The target was a 4-vinyl reductase 4VR domain-containing protein from Sorangium cellulosum.

Target sequence: MRVAQYVAFRSGIEVRAANLQTLFAAPGRAYLPMIMKIMIKHGLHQLMAIDWLPMQLWLDAQREIADTIGEHTLFALGKKAPEVVAWPTGIDTIEAALASIDVAYHLNHRMDGEPMCDLRTGVMKEGIGHYRCRASGDRSIAVVCDTPYSTELERGLITGTARRLEPAAEVTLDETQPTRRRGGDSCTFLVRW

Starting nanobody sequence: QVQLQESGGGLVQAGGSLRLSCAASGYTNGINWTGWYRQAPGKEREFVAAIFSSGVTFYADSVKGRFTISRDNAKNTVYLQMNSLKPEDTAVYYCAARRLFLGALDYWGQGTQVTVSS

Backbone model:
């Protein structure tokens, strides 16, 4: 399946409102009024009132943020999310932290009212893409993303997650691999520390 | 391990004011927002107002302009100033707090009754 940025794979996919609430937990007020205006425009102001929101509304808001404020804002939003949430015990390595992103991603989405991850078994359903990790050398991990989310939001999330364990970690988009900006089905992020 | 204690509820005439308090105790580190929900008899619990650790606030449309949420970090207390009260504001008001992570943890107070007489 070709993965278009900012287009949900189908109707009926929803994102957990709590995932969007992280946007407002972090300190840092740059562009916050403009972000709030965009979110209200797309009906996302209901994130405190209801538990699940159409994924397409959040994707549309991301596109508008990128177009009107800049992709740097999406990177900053993504990076702050892992900084403000509580982490379960036992995630003590950068490898484990990065692998947990895919689990969190699936826990925060549902399709036709059905969760994309069974919390009891850890079994994930297909249909929303993944954050897939593989080793790529000494102190180096590749994260392959085939989600419809903003590339800079994804890079931000990966950066904030990596730096929880390795403060010097750097995350770059691998231009030698397919990118969704150039019509590919995925992006590959290289995490080095 | 977080306890939330509401206070300030009571009986008030329409047009009056009340101030609710929610004092948090226990392990409060990592709470991302604290807020208020209410439930009238025979109705579903509905959102009223919330304040995030960043200071960002949200309000339900039905209370916007009349209610103000605020926080005193030194006292670990969140306040809901309710002005221009109407009989339809009559409900049990619950303090709620959320710690965000995989499977978000919610904490709830026991509730405080607000009754607005006509």
């Amino acid at each position: 399946m070709r993965v278009a940025q900012y287009v949900a794979f189908r109707s009926g996919i929803e994102v957990r409102a709590a995932n969007l609430q992280t946007l407002f937990a972090a300190p840092g007020r740059a562009y916050l009024p403009m972000i709030m205006k965009i979110m209200i425009k797309h009906g996302l102001h209901q994130l405190m009132a209801i538990d699940w929101l159409p994924m397409q509304l959040w994707l549309d808001a991301q596109r508008e943020i990128a177009d009107t404020i800049g992709e740097h804002t999406l990177f900053a939003l993504g990076k702050k999310a892992p900084e403000v949430v509580a982490w379960p015990t036992g995630i003590d390595t950068i490898e484990a932290a990065l692998a947990s992103i895919d689990v969190a991603y699936h826990l925060n989405h549902r399709m036709d009212g059905e969760p994309m991850c069974d919390l009891r078994t850890g079994v994930m359903k297909e249909g929303i893409g993944h954050y897939r990790c593989r080793a790529s050398g000494d102190r180096s991990i590749a994260v392959v993303c085939d989600t419809p989310y903003s590339t800079e939001l994804e890079r931000g999330l990966i950066t904030g997650t990596a730096r929880r364990l390795e403060p010097a970690a750097e995350v770059t988009l691998d231009e030698t691999q397919p990118t969704r900006r150039r019509g590919g089905d995925s992006c590959t992020f290289l995490v080095r520390w | 391990q977080v306890q939330l204690q509401e206070s300030g509820g009571g009986l008030v005439q329409a047009g009056g004011s009340l101030r609710l308090s929610c004092a948090a105790s226990g392990y409060t580190n990592g709470i991302n927002w604290t807020g208020w929900y209410r439930q009238a008899p025979g109705k579903e619990r509905e959102f009223v107002a919330a304040i995030f650790s960043s200071g960002v606030t949200f309000y339900a449309d039905s209370v916007k302009g009349r209610f103000t949420i605020s926080r005193d970090n030194a006292k670990n207390t969140v306040y809901l100033q309710m002005n221009s009260l109407k009989p339809e504001d009559t409900a049990v008001y619950y303090c709620a707090a959320r710690r965000l992570f995989l499977g978000a943890l919610d904490y709830w107070g026991q509730g405080t009754q607000v009754t607005v007489s006509s």

All structures and binding outcomes were computed predictions, and none was measured.

The first step made F52D in the binder's CDR2 (numbering runs sequentially along each chain), giving what was predicted to be a far poorer binder than the start. F52 had rested against the target's Q21, F24 and M48, whereas the aspartate variant could not be placed reliably. A short, charged side chain probably suited this largely nonpolar patch badly. The starting design remained the incumbent.

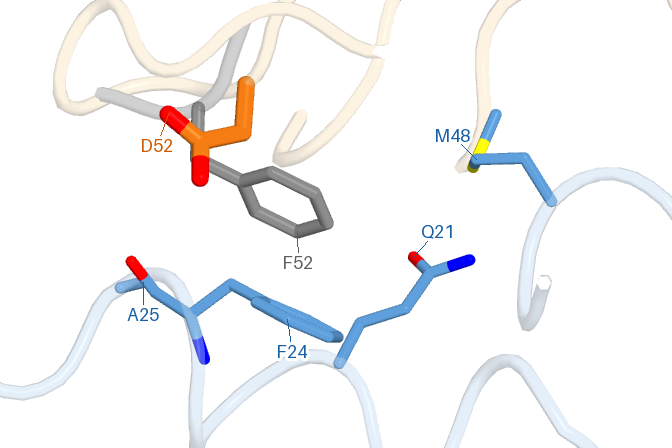
F52D, with the old side chain in gray, the new one in orange, and target residues Q21, F24, A25 and M48 in blue. These views use one predicted model apiece and draw its polar contacts as dashes; only those that persist from model to model count as bonds in the text.

With F101I in CDR3, predicted affinity improved. Both side chains lay against the target's A86, and elsewhere binder V56 lost contact with target L32. The smaller, branched isoleucine may have fitted the target loop more comfortably, but the contacts did not explain the gain. The replacement was carried forward.

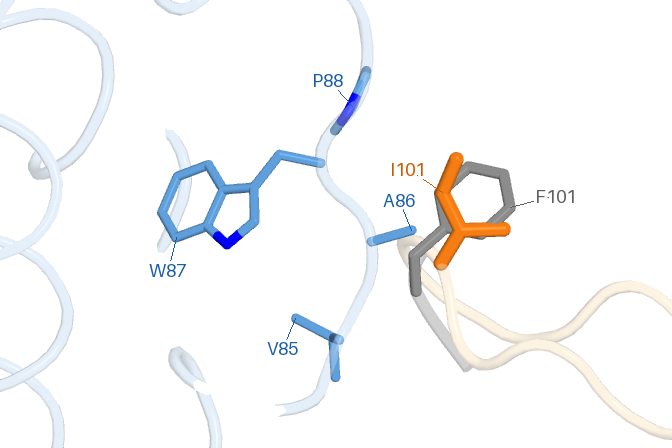
F101I beside target residues V85, A86, W87 and P88.

The next change, S53Y in CDR2, was modelled as strongly destabilizing for binding. Serine had hydrogen-bonded to the backbone of target A25, a residue that tyrosine only grazed. The large ring presumably carried its hydroxyl too far out to make that bond, and S53 stayed.

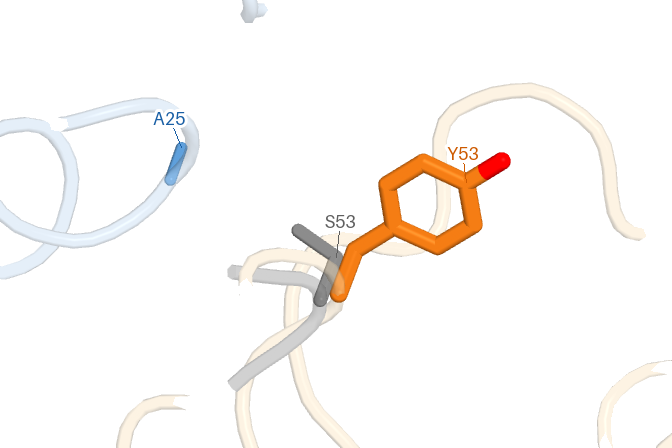
S53Y beside target residue A25.

F52Y in CDR2 was expected to make a much poorer binder than the incumbent. Tyrosine met the target's Q21, F24, A25 and M48, just as phenylalanine did in the incumbent, while binder R99 lost its contact with target A86. The added hydroxyl gained no hydrogen bond, so crowding or burial of an unpaired polar group may have been the cost. F52 was retained.

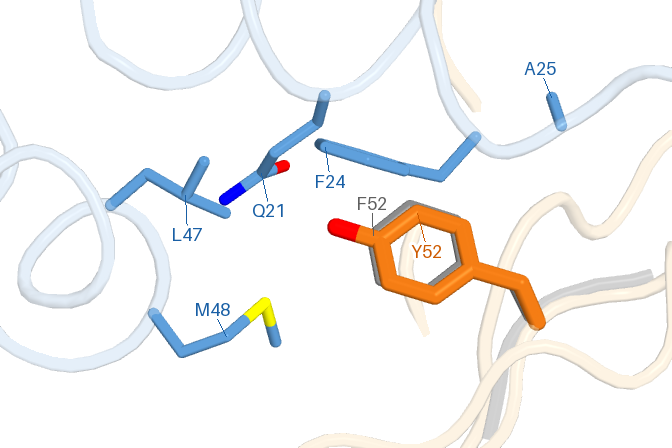
F52Y among target residues Q21, F24, A25, L47 and M48.

After F58Y, also in CDR2, computed affinity worsened. Phenylalanine had touched the target's F24, M36, L47 and M48. Tyrosine kept the methionines and hydrogen-bonded to the backbone of target H45, but gave up F24 and L47; binder V56 also regained target L32. The new bond apparently did not repay the lost nonpolar packing, and the incumbent stood.

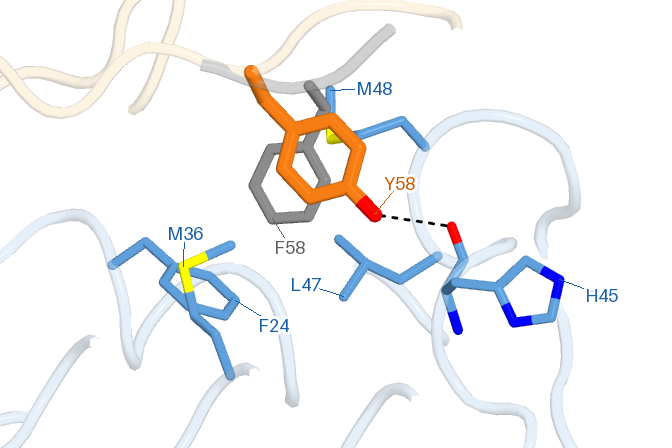
F58Y with target residues F24, M36, H45, L47 and M48.

For F52L, the predicted verdict was a large destabilization of binding. The ring's contacts with target Q21, F24, A25 and M48 gave way to a model with no dependable binding geometry. Since leucine is also hydrophobic, this suggested that the site needed the ring's size or flat shape as well. The replacement was dropped.

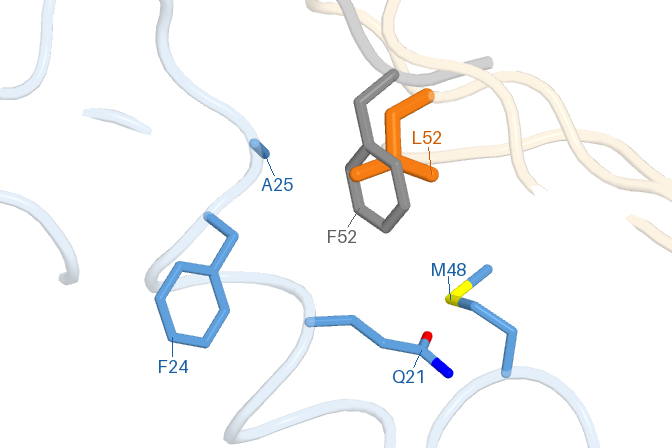
F52L with target residues Q21, F24, A25 and M48.

L100I in CDR3 gave a design predicted to bind better than the incumbent. Isoleucine preserved leucine's contacts with target A18, T22 and V85 and the backbone-to-backbone hydrogen bond with A86, and it also reached Q21. Branching nearer the backbone may have helped it sit between the target's helix and loop. This design became the incumbent.

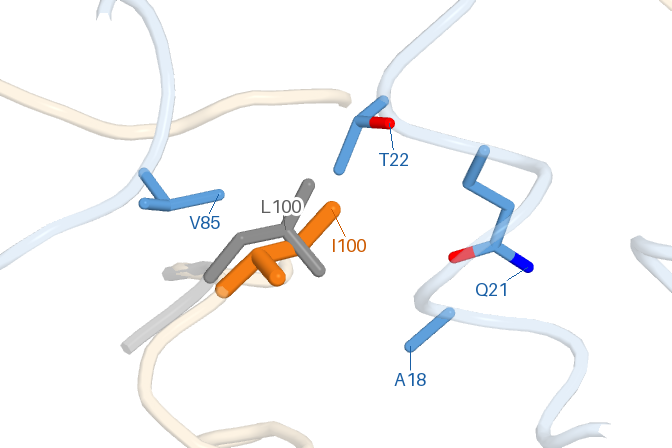
L100I with target residues A18, Q21, T22 and V85.

The following step introduced N32L in CDR1, and modelled affinity rose. Asparagine had touched target A25 and hydrogen-bonded to the backbone of V84. Leucine gave up that bond but settled against Q21, T22, A25 and V84, while binder I100 lost its contact with target T22. Broader packing across helical residues seemed to outweigh the lost bond. N32L joined F101I and L100I in the incumbent.

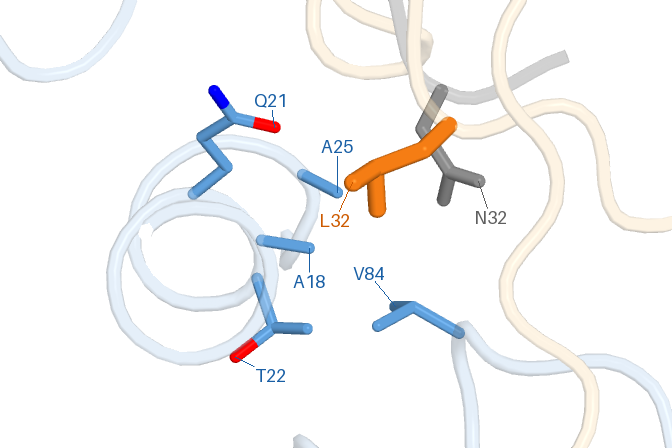
N32L among target residues A18, Q21, T22, A25 and V84.

R99I in CDR3 was computed to be neutral for binding. Arginine had leaned on target A86, which isoleucine scarcely reached. Neither that contact nor the positive charge appeared to contribute much, and with nothing gained the incumbent kept R99.

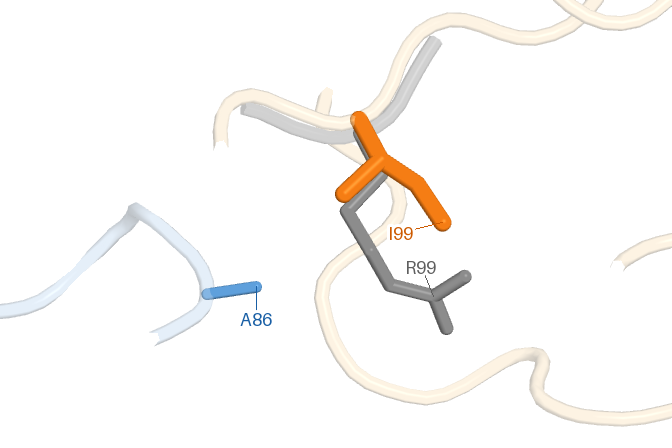
R99I beside target residue A86.

With R98K in CDR3, the binder was predicted to be on par with the incumbent. Arginine had touched target A18, hydrogen-bonded to Q21 and formed a salt bridge with D51; lysine kept only A18. Elsewhere, binder A104 met target R16, and binder D106 came close to the like-charged target D51. The contacts did not explain why losing the polar links cost so little. R98 remained.

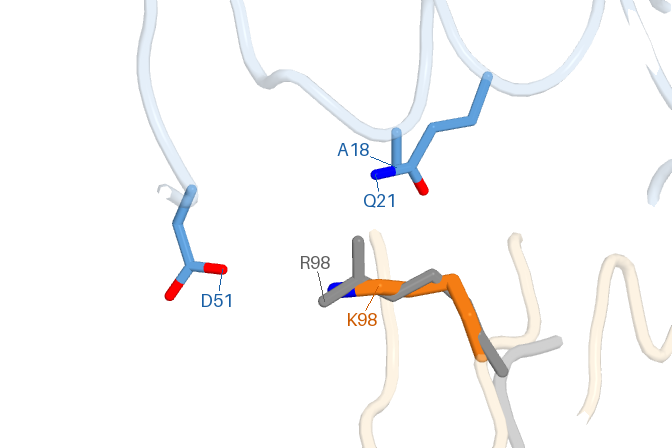
R98K with target residues A18, Q21 and D51.

I100L restored the original CDR3 leucine, and predicted affinity was maintained. Both residues contacted target A18 and V85 and made the backbone bond with A86. Binder L32 lost target Q21 and A25, and binder D106 approached target D51. Isoleucine's earlier advantage was therefore not reproduced, perhaps because N32L had since altered the packing on the same helix. The incumbent kept I100.

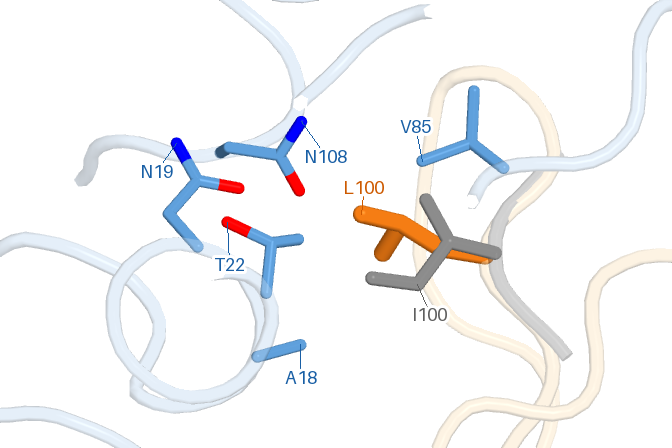
I100L with target residues A18, N19, T22, V85 and N108.

The replacement A50V in CDR2 was modelled as destabilizing for binding. Alanine had only brushed target M48. Valine made fuller contact, but binder F58 lost its own contact with that methionine. The added bulk probably disturbed a more useful interaction, so A50 stayed.

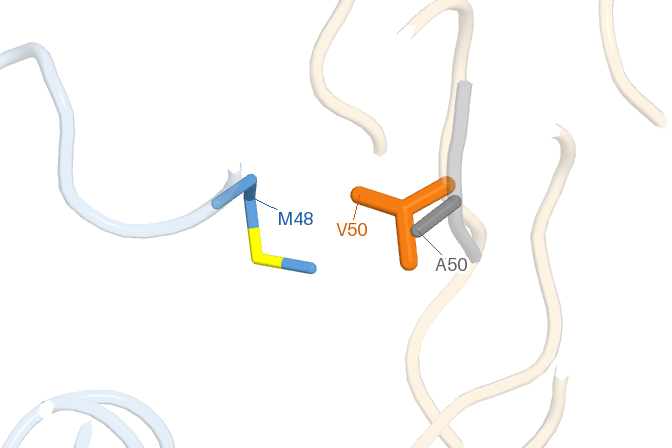
A50V beside target residue M48.

F52M in the binder was expected to bind more weakly than the incumbent. Methionine held on to target F24 and M48 but lost the ring's contacts with Q21 and A25. Its flexible chain may have mimicked part of the ring, which would fit a milder penalty than that of the branched leucine. It was not adopted.

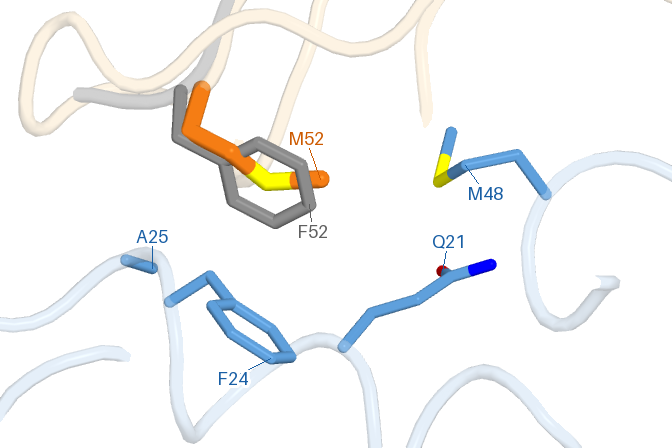
F52M with target residues Q21, F24, A25 and M48.

With L102I in CDR3, computed affinity fell sharply. Both isomers lay against target P88 and L107, but the hydrogen bond from this residue's backbone to target N108 disappeared. Binder F52 also lost target A25, and binder R98 lost its salt bridge with target D51. Branching next to the backbone may have shifted the loop; the salt bridge alone was an unlikely cause, given the neutral R98K. L102 was retained.

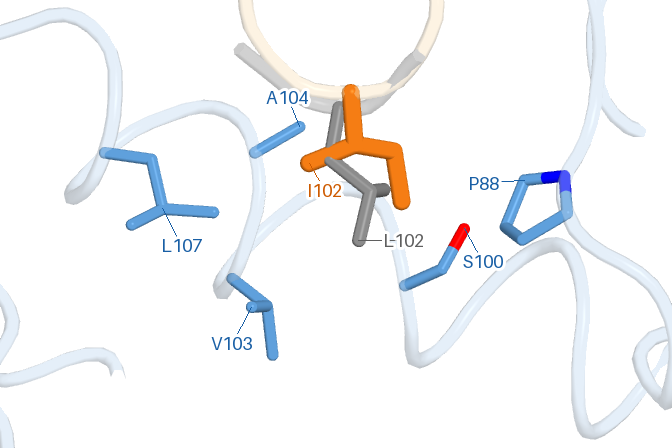
L102I with target residues P88, S100, V103, A104 and L107.

The change F52S was predicted to destabilize binding severely. Of the ring's target partners, Q21, F24, A25 and M48, serine kept only A25. Binder W33 switched its hydrogen bond to the backbone of target Q21, binder L32 lost Q21, binder S54 lost its packing against A25, and binder I100 regained target T22. Removing the ring seemed to leave a gap that these adjustments could not fill, and the incumbent was unchanged.

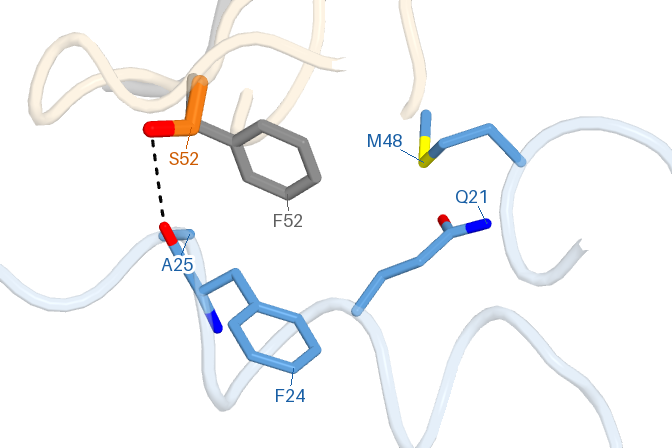
F52S with target residues Q21, F24, A25 and M48.

The best design overall carried N32L/L100I/F101I. It was predicted to bind far better than the start, and its interface was modelled with confidence.

Final sequence: QVQLQESGGGLVQAGGSLRLSCAASGYTNGILWTGWYRQAPGKEREFVAAIFSSGVTFYADSVKGRFTISRDNAKNTVYLQMNSLKPEDTAVYYCAARRIILGALDYWGQGTQVTVSS

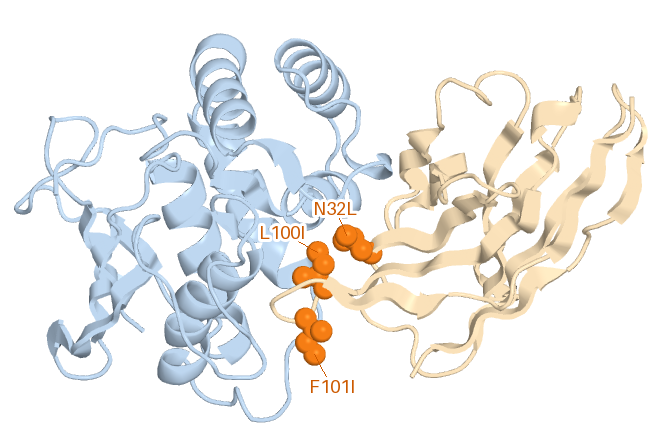
The whole final complex, with the target in pale blue, the binder in pale orange and the side chains of N32L/L100I/F101I as orange spheres.

On this target, the predictions favored closely fitted nonpolar side chains. The patch around target F24 and M48 was best served by phenylalanine at binder positions 52 and 58, with a small alanine at 50 leaving room. Leucine at binder 32 covered target Q21, T22, A25 and V84. In CDR3, the models preferred isoleucine at 101, which in the final design lay along target A86, W87 and P88, and leucine at 102, with its backbone bond to target N108. Binder position 100 accepted either isomer once N32L was present, while 98 tolerated lysine and 99 isoleucine.

Among the binder's polar contacts, the predictions favored keeping the small S53 against the target backbone. Binder W33, Y37 and S54 also made hydrogen bonds, and F47 covered target M48 and A49, but none of these was varied. The models argued against tyrosine at binder 52, 53 or 58, smaller or nonaromatic residues at 52, extra bulk at 50, and isoleucine at 102.